Student: An arginine stands out from a helix of this target, a DUF4142 domain-containing protein from Phenylobacterium sp., right beside a hydrophobic patch.

The target sequence is: MKKLSIAALLSVLVVTNSAVAQQLQPLPTTREDNYATAQRFANCSAWFGLMEVVATRTGMPETVTLAQGRARGWKVAGLLFMVEGMAPSRATEATATFDNLVEVRLMELKARYEQDAAFITESLPMEFARECEPLVPMQEKLIELMRRGPTEPQE

The starting 71-residue minibinder is: MSEEETSEAFRRIKEKNGFSDELIDKARAFLRAVGLDDIDLLEEIMLFIVEQGVSADIAFEIFRRRFKRRR

This is the structural model for those sequences.
């Protein structure tokens, strides 16, 4: 039916929903670790930014919406780390810095896609698994904290 | 940003995204509490709250504490 299949794009998007055993995932505690974590989150937001571009070009509006929500999830969580990873806080400086990291990475990904569209099926799943899947438990922990609030400390 | 400009921005954001009055009220309180003039960031946080099904109260408290810690 289509050359760049919906299944290929959905496979990338669905991988982030893998069932994961309950894990203790420590949050970064130093400025340097927070900044490094924010950079990694920015990269993952950019991956979904590329998926939005591809889904837009191929006329898949439900996939566009899903990609936008995923990219935003990585951005908003990543911004929490960026605020802790930068000099004294001003939200516009942290936001601008984070957005620039996302934009630089997205432009790199778009250039790879324009050079060889097979990048999406041949490289992207492995790169995403290496770069982003290790961060998924941390992102999910932050989101769960926002749904229910801090629970009693566990020992 | 003036109070009038802020109120107009919130009106626009509410219409664009279909946010509830309750969410708008909480977002306005958050913006005043941190003293930021960044409506675009606030819109992103509000979209995140709706999309992820998180508590606006908890999410804004987490963001408020992070932004306020930079004294």
């Amino acid at each position: 039916m289509k050359k760049l299949s919906i299944a290929a794009l959905l496979s990338v998007l669905v991988v982030t929903n893998s069932a994961v055993a309950q894990q203790l995932q420590p949050l970064p505690t130093t400025r340097e670790d927070n900044y490094a974590t924010a950079q990694r989150f920015a990269n993952c937001s950019a991956w979904f930014g590329l998926m939005e571009v591809v889904a837009t070009r191929t006329g898949m509006p439900e996939t566009v919406t899903l990609a936008q929500g995923r990219a935003r999830g990585w951005k908003v969580a990543g911004l929490l780390f960026m605020v802790e990873g930068m000099a004294p806080s001003r939200a516009t400086e942290a936001t601008a810095t984070f957005d620039n990291l996302v934009e630089v990475r997205l432009m790199e990904l778009k250039a790879r896609y324009e050079q060889d569209a097979a990048f999406i099926t041949e490289s992207l799943p492995m790169e995403f698994a290496r770069e982003c899947e290790p961060l998924v438990p941390m992102q999910e922990k932050l989101i769960e904290l926002m749904r229910r609030g801090p629970t009693e400390p566990q020992e | 940003m003036s109070e009038e400009e802020t109120s107009e921005a919130f009106r626009r954001i509410k219409e664009k995204n279909g946010f509830s009055d309750e969410l708008i009220d909480k977002a306005r309180a958050f913006l005043r509490a941190v003293g930021l003039d960044d409506i675009d960031l606030l819109e992103e946080i509000m979209l995140f709250i709706v999309e992820q099904g998180v508590s606006a109260d908890i999410a804004f408290e987490i963001f408020r504490r992070r932004f306020k810690r930079r004294r």

How do they meet?

Tutor: All structures and binding outcomes here are computed rather than measured. That arginine is the target's Arg72. From the binder's third helix, Glu44 and Glu51 form salt bridges with it, and Phe48 lies alongside. The fourth helix covers the target's Leu80, Val83 and Met146. The starting design is the current lead.

Student: Imagine the binder with mutations E51K and R69K. How does its affinity compare?

Tutor: Predicted affinity is far lower, with no reliable bound arrangement. Binder Glu51 pairs with target Arg72, so lysine probably turns attraction into repulsion. Binder Arg69, in the tail, only grazes the target, though its share of the loss cannot be separated.

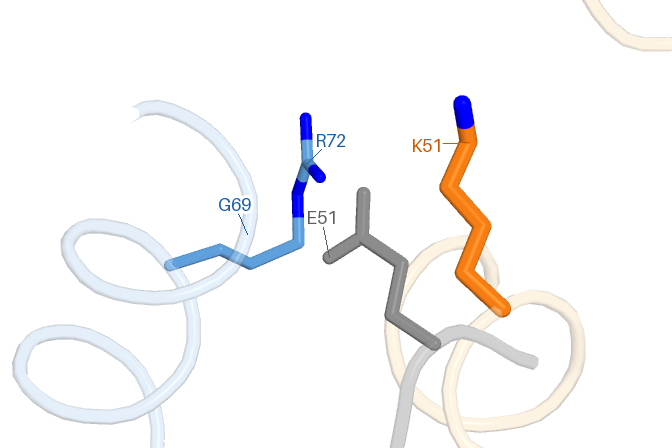
E51K is shown by target Gly69 and Arg72, with the old side chain gray, the new one orange and target residues blue. Each close-up shows one of several predicted models, with close polar atoms joined by dashes; the discussion ignores those that don't recur across predictions.

Student: True or false: F63L and the current lead bind about equally?

Tutor: True, as predicted. In the fourth helix, Phe63 touches target Val76 and Leu80, while the smaller leucine keeps only Leu80. Contacts around target Arg72 also shift. A hydrophobic substitute seems adequate, but the lead stays.

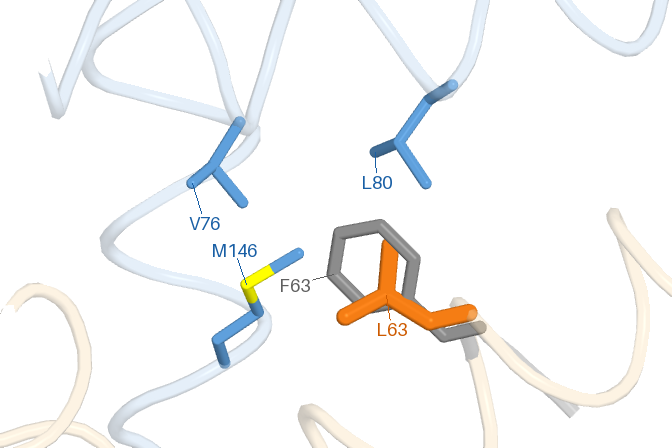
F63L is shown with target Val76, Leu80 and Met146.

Student: Does F48N hold on as well as the lead?

Tutor: No, its predicted hold is far weaker. Binder Phe48 nestles among target Arg72, Gly73, Val76, Ile143 and Met146. Asparagine reaches only Arg72 and Val76, and new contacts near target Thr95 do not compensate. Glycine has no side chain, so Gly73 probably leaves a hollow that suits a phenyl ring.

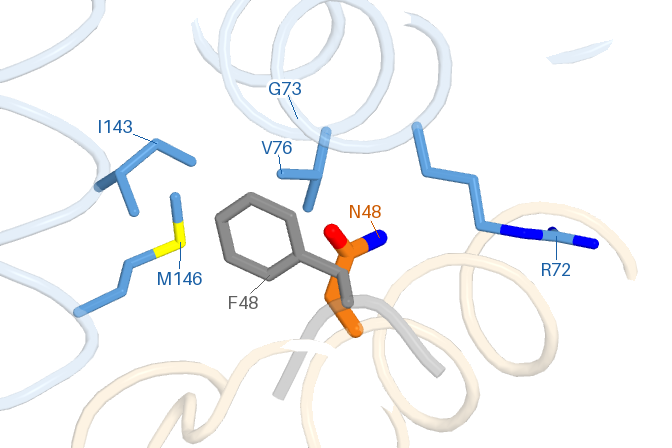
F48N is shown with target Arg72, Gly73, Val76, Ile143 and Met146.

Student: Is the candidate with E51K, I58M and R66T predicted to be the better binder?

Tutor: No, it is predicted to be far worse and finds no dependable fit. In the lead's fourth helix, Ile58 rests on target Met146, Arg148 and Gly149, while Arg66 bonds to target Glu84 and the Leu80 backbone. The recurring charge reversal at binder position 51 is a suspect, but these mutations could matter too.

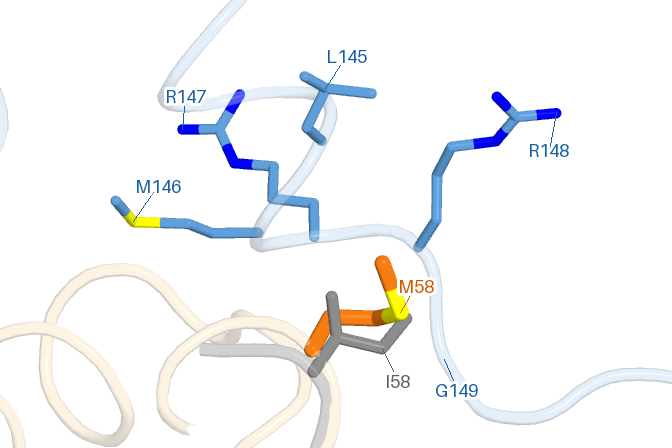
I58M is shown with the target stretch from Leu145 to Gly149.

Student: Would L36F, F63Y and F67M together be preferred over the lead?

Tutor: No, the lead is predicted to bind far better, and this candidate has no convincing placement. Binder Leu36, in a loop, has no lasting contact to lose. Phe63 and Phe67, however, cover target Val76, Leu80 and Val83. A tyrosine hydroxyl may be unwelcome on that oily surface, though no mutation is isolated.

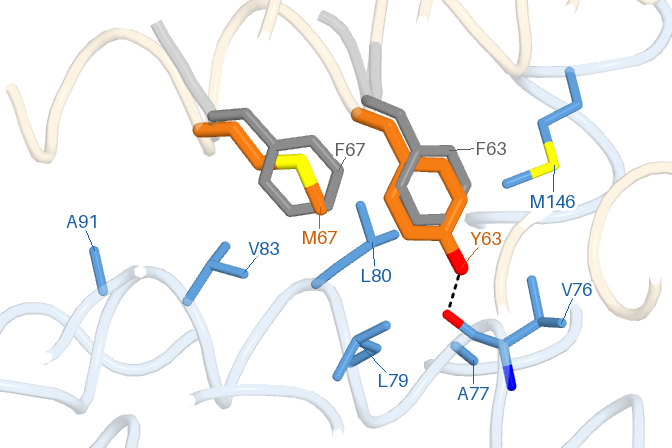
F63Y and F67M are shown with target residues including Val76, Leu80 and Val83.

Student: Which way does I62M shift affinity?

Tutor: Upward, by prediction, making it the current lead. Like isoleucine, methionine in this fourth-helix position touches target Leu80 and Met146, and neighboring binder Phe63 now also reaches target Leu79. The longer, flexible side chain may let the helix settle more snugly.

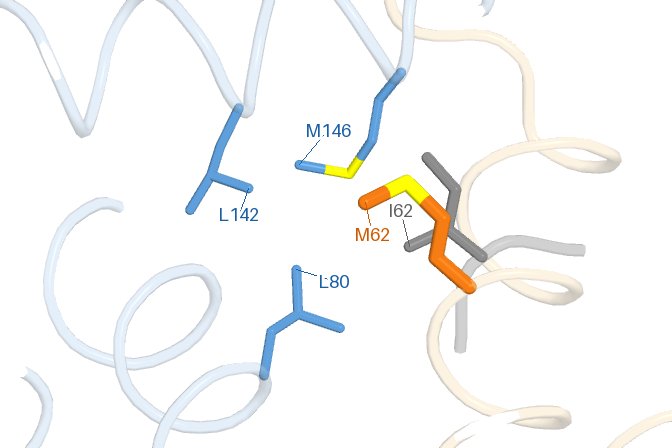
I62M is shown with target Leu80, Leu142 and Met146.

Student: Suppose the new lead takes Q52W and F67Y. How does affinity compare?

Tutor: Predicted affinity is roughly unchanged, but the binder sits differently. Its Gln52 touches target Ile143 and makes a backbone hydrogen bond with Arg147, whereas tryptophan meets target Leu24, Pro137 and Met138. Binder position 67 leaves target Val83 for the stretch from Leu145 to Thr151. The tie says little about either mutation in the original arrangement, and neither is kept.

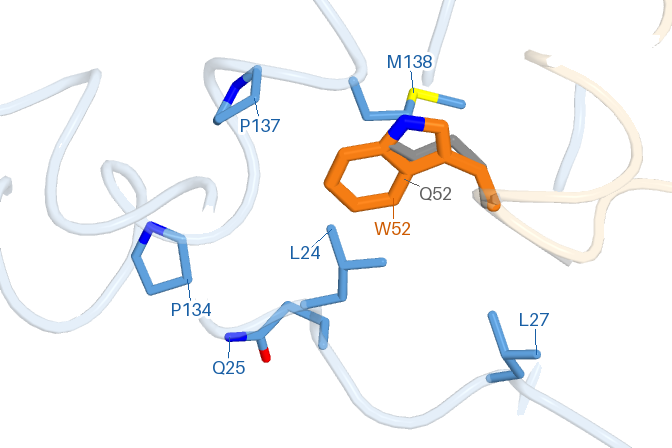
Q52W is shown near target Leu24, Pro137 and Met138, with the old binder overlaid on the new pose.

Student: My claim is that L41Q with F48W binds about as well as the lead. True?

Tutor: False; predicted binding is far worse. In the third helix, Gln41 touches target Leu79 and Thr95, which leucine only brushes. But Trp48 loses target Gly73 and Ile143, and binder Met62 slips off target Leu80. The larger ring may fit the hollow poorly, although the glutamine could contribute.

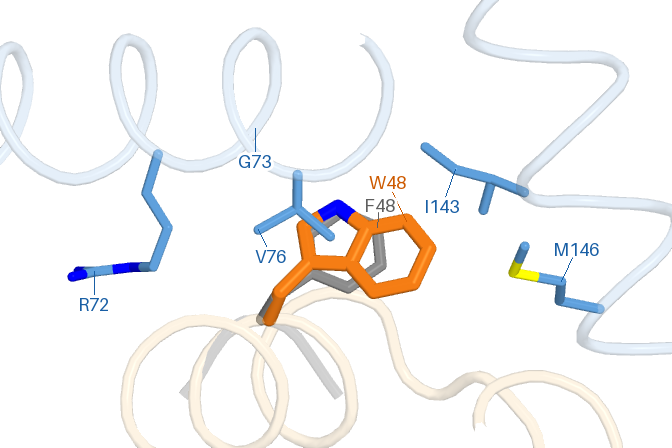
F48W is shown with target Arg72, Gly73, Val76, Ile143 and Met146.

Student: With E51D, G53D and S55D, does the binder still hold on as well?

Tutor: No, it is expected to hold less well. Asp51 keeps the salt bridge to target Arg72 but loses glutamate's packing against it. In the binder's loop, position 53 still skims target Arg147, and position 55 keeps its backbone bond to Met146. Shorter reach at 51 may be the cost, or lost glycine flexibility at 53.

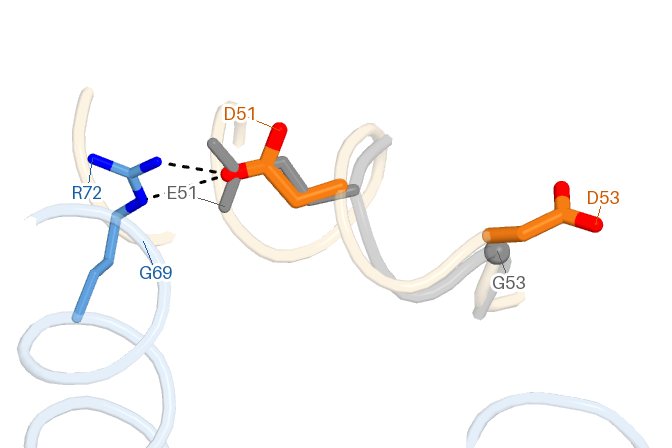
E51D and G53D are shown with target Gly69 and Arg72.

Student: Do E44W, L47W and Q52W make a better predicted binder?

Tutor: No, a far worse one, with no trustworthy docking. In the lead's third helix, Glu44 now only grazes target Arg72, Lys75 and Val76, Leu47 leans on Arg72, and Gln52 meets Ile143 and Arg147. So much added bulk probably crowds this face, and an acid near the target's positive charges is gone.

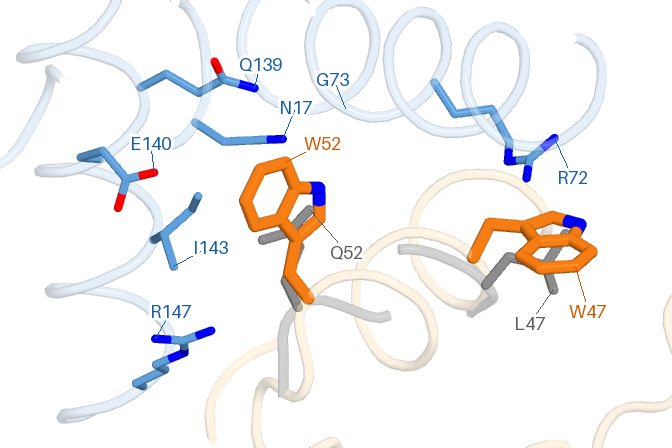
Q52W and L47W are shown with target residues including Arg72, Ile143 and Arg147.

Student: Would A33E with E44D be preferred for engaging the target?

Tutor: Yes, it is predicted to bind better and becomes the current lead. Binder Asp44 forms salt bridges with target Arg72 and Lys75, which glutamate hardly reaches in the previous lead. Position 33, in the second helix, makes no consistent contact either way. The shorter acid may hold its charge in place better, but the gain belongs to the pair.

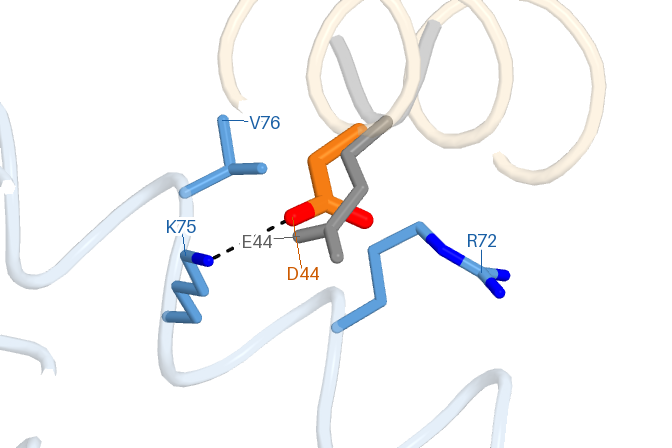
E44D is shown with target Arg72, Lys75 and Val76.

Student: In which direction do F48M, Q52M and F67Q move affinity?

Tutor: Sharply downward in the prediction, with no credible complex. The binder gives up its ring beside target Gly73, its glutamine by Ile143 and Arg147, and its ring on Val83 and Ala91. Methionine is hydrophobic but may lack the flat shape that suits position 48; the other mutations cloud that inference.

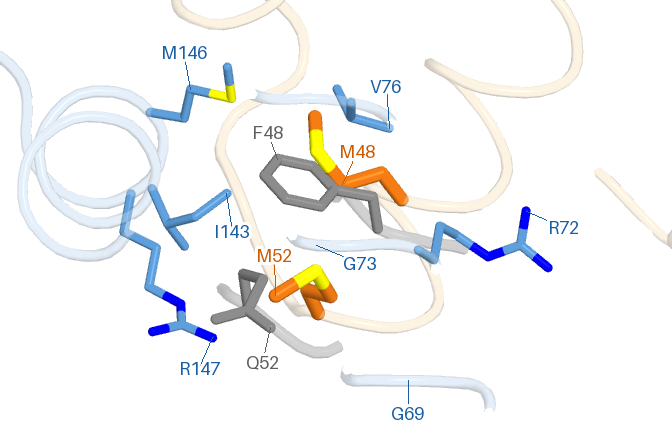
F48M and Q52M are shown with target residues including Gly73, Ile143 and Arg147.

Student: Picture the lead with only F48D. Where does its affinity stand?

Tutor: Far lower, as modelled, and no clear binding position emerges. Although target Arg72 is nearby, Phe48 also covers target Val76, Ile143 and Met146. Aspartate likely leaves the hollow unfilled and puts a charge against nonpolar surface.

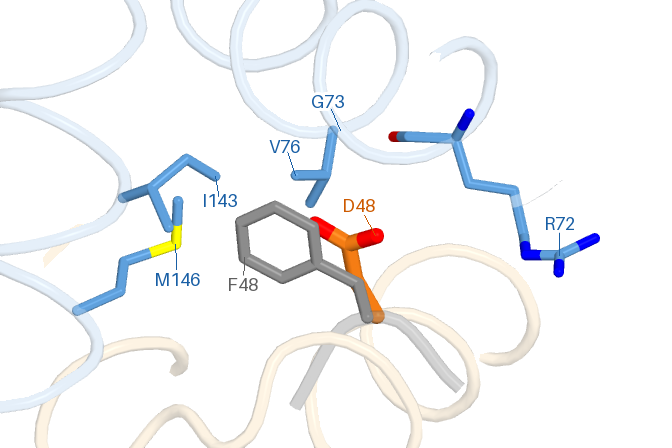
F48D is shown with target Arg72, Gly73, Val76, Ile143 and Met146.

Student: True or false: R69F binds about as well as the lead?

Tutor: False; it is predicted to bind worse. In this lead, binder Arg69 forms a salt bridge with target Glu84, touches Pro88, and hydrogen bonds to the backbone of Val83, Glu84 and Met86, despite the like charge of target Arg31 nearby. Phenylalanine cannot make those bonds and keeps no stable contact. New packing by binder Leu41 does not make up for it.

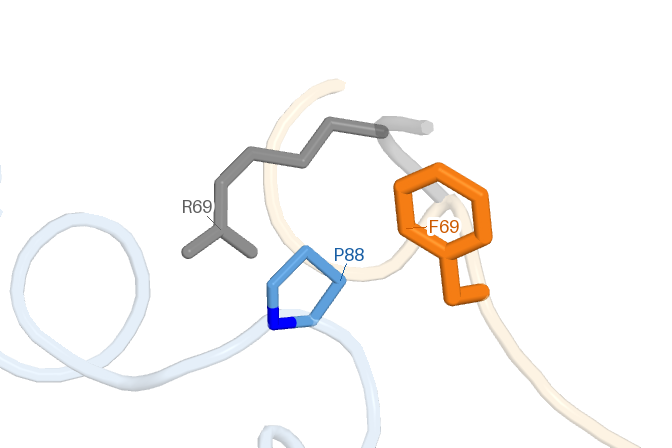
R69F is shown near target Pro88, with the old binder overlaid on the new pose.

Student: Does the binder keep its grip with L36A and L47N?

Tutor: No, the modelled grip is weaker. Binder Leu36 now rests on target Thr92, a contact alanine loses. Asn47 still touches target Arg72, but may suit its hydrocarbon stem less than leucine does. Binder Ala59 also loses target Met146. Either mutation could be responsible.

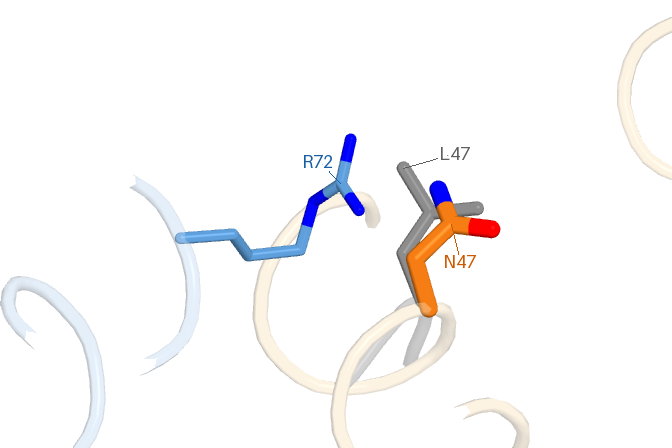
L47N is shown with target Arg72.

Student: Is D44F predicted to improve on the lead?

Tutor: No, it is predicted to be much worse. Phenylalanine lies against target Arg72 and Lys75, but aspartate's salt bridges to them vanish. Charge pairing seems to matter more here than added surface.

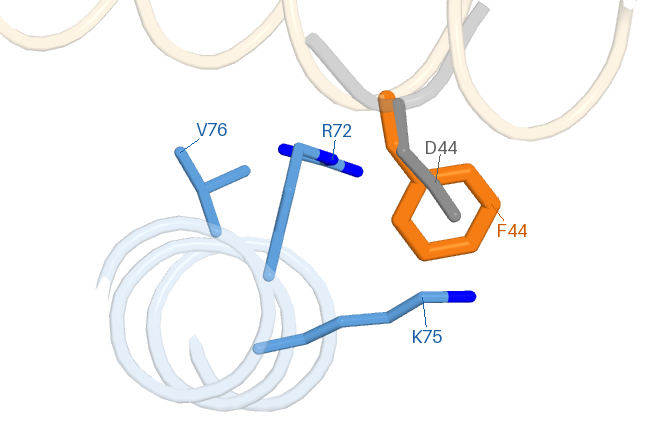
D44F is shown with target Arg72, Lys75 and Val76.

Student: Would S55D, A59V and F67Y together be favored over the lead?

Tutor: Yes, this candidate is predicted to bind better and takes the lead. Binder Asp55 keeps the backbone bond to target Met146, Val59 touches that same methionine, and Tyr67 stays on target Val83 and Ala91. Valine may fill space better, but the unchanged partners do not explain the gain. S55D and F67Y each appear earlier in candidates that bring no improvement, so context may matter.

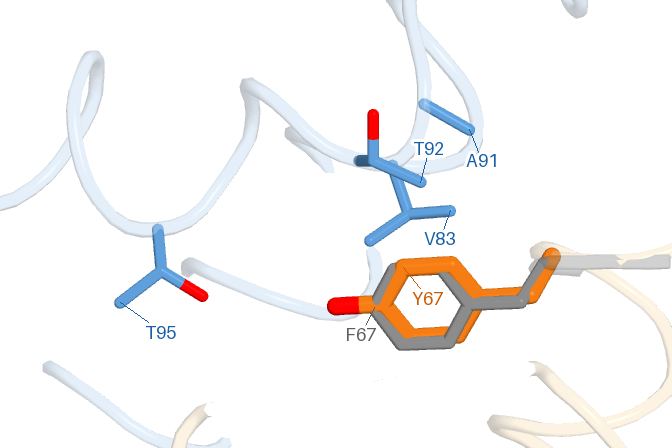
F67Y is shown with target Val83, Ala91, Thr92 and Thr95.

Student: Which design is best overall?

Tutor: That last one, carrying A33E, E44D, S55D, A59V, I62M and F67Y. It is predicted to bind far better than the start, with a confidently modelled interface.

Its sequence is: MSEEETSEAFRRIKEKNGFSDELIDKARAFLREVGLDDIDLLEDIMLFIVEQGVDADIVFEMFRRRYKRRR

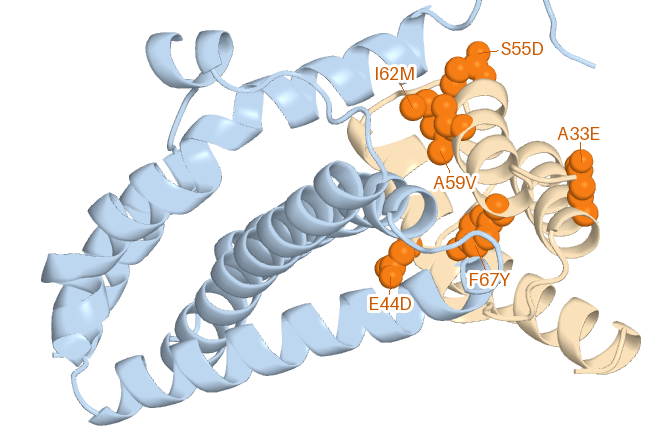
The final complex is shown with the target pale blue, the binder pale orange and side chains that differ from the start as orange spheres.

Student: So what does this target want from a binder?

Tutor: The predictions favor phenylalanine at binder position 48, in the hollow by target Gly73, flanked by Asp44 and Glu51 to pair with target Arg72 and, for Asp44, Lys75. They favor hydrophobic side chains at binder positions 58, 59, 62 and 63 across target Leu80 and Met146, particularly methionine at 62, and a ring at 67 over target Val83. At the edges, the best design keeps leucines at 36 and 47, a backbone bond from 55 to target Met146, and Arg69 bonding to the target backbone near Glu84.

They disfavor small polar or charged residues at binder position 48, and phenylalanine in place of Asp44 or Arg69. Less certainly, since these come only in combinations, they argue against lysine at 51, tryptophan or methionine at 48, and crowding the third helix with tryptophans.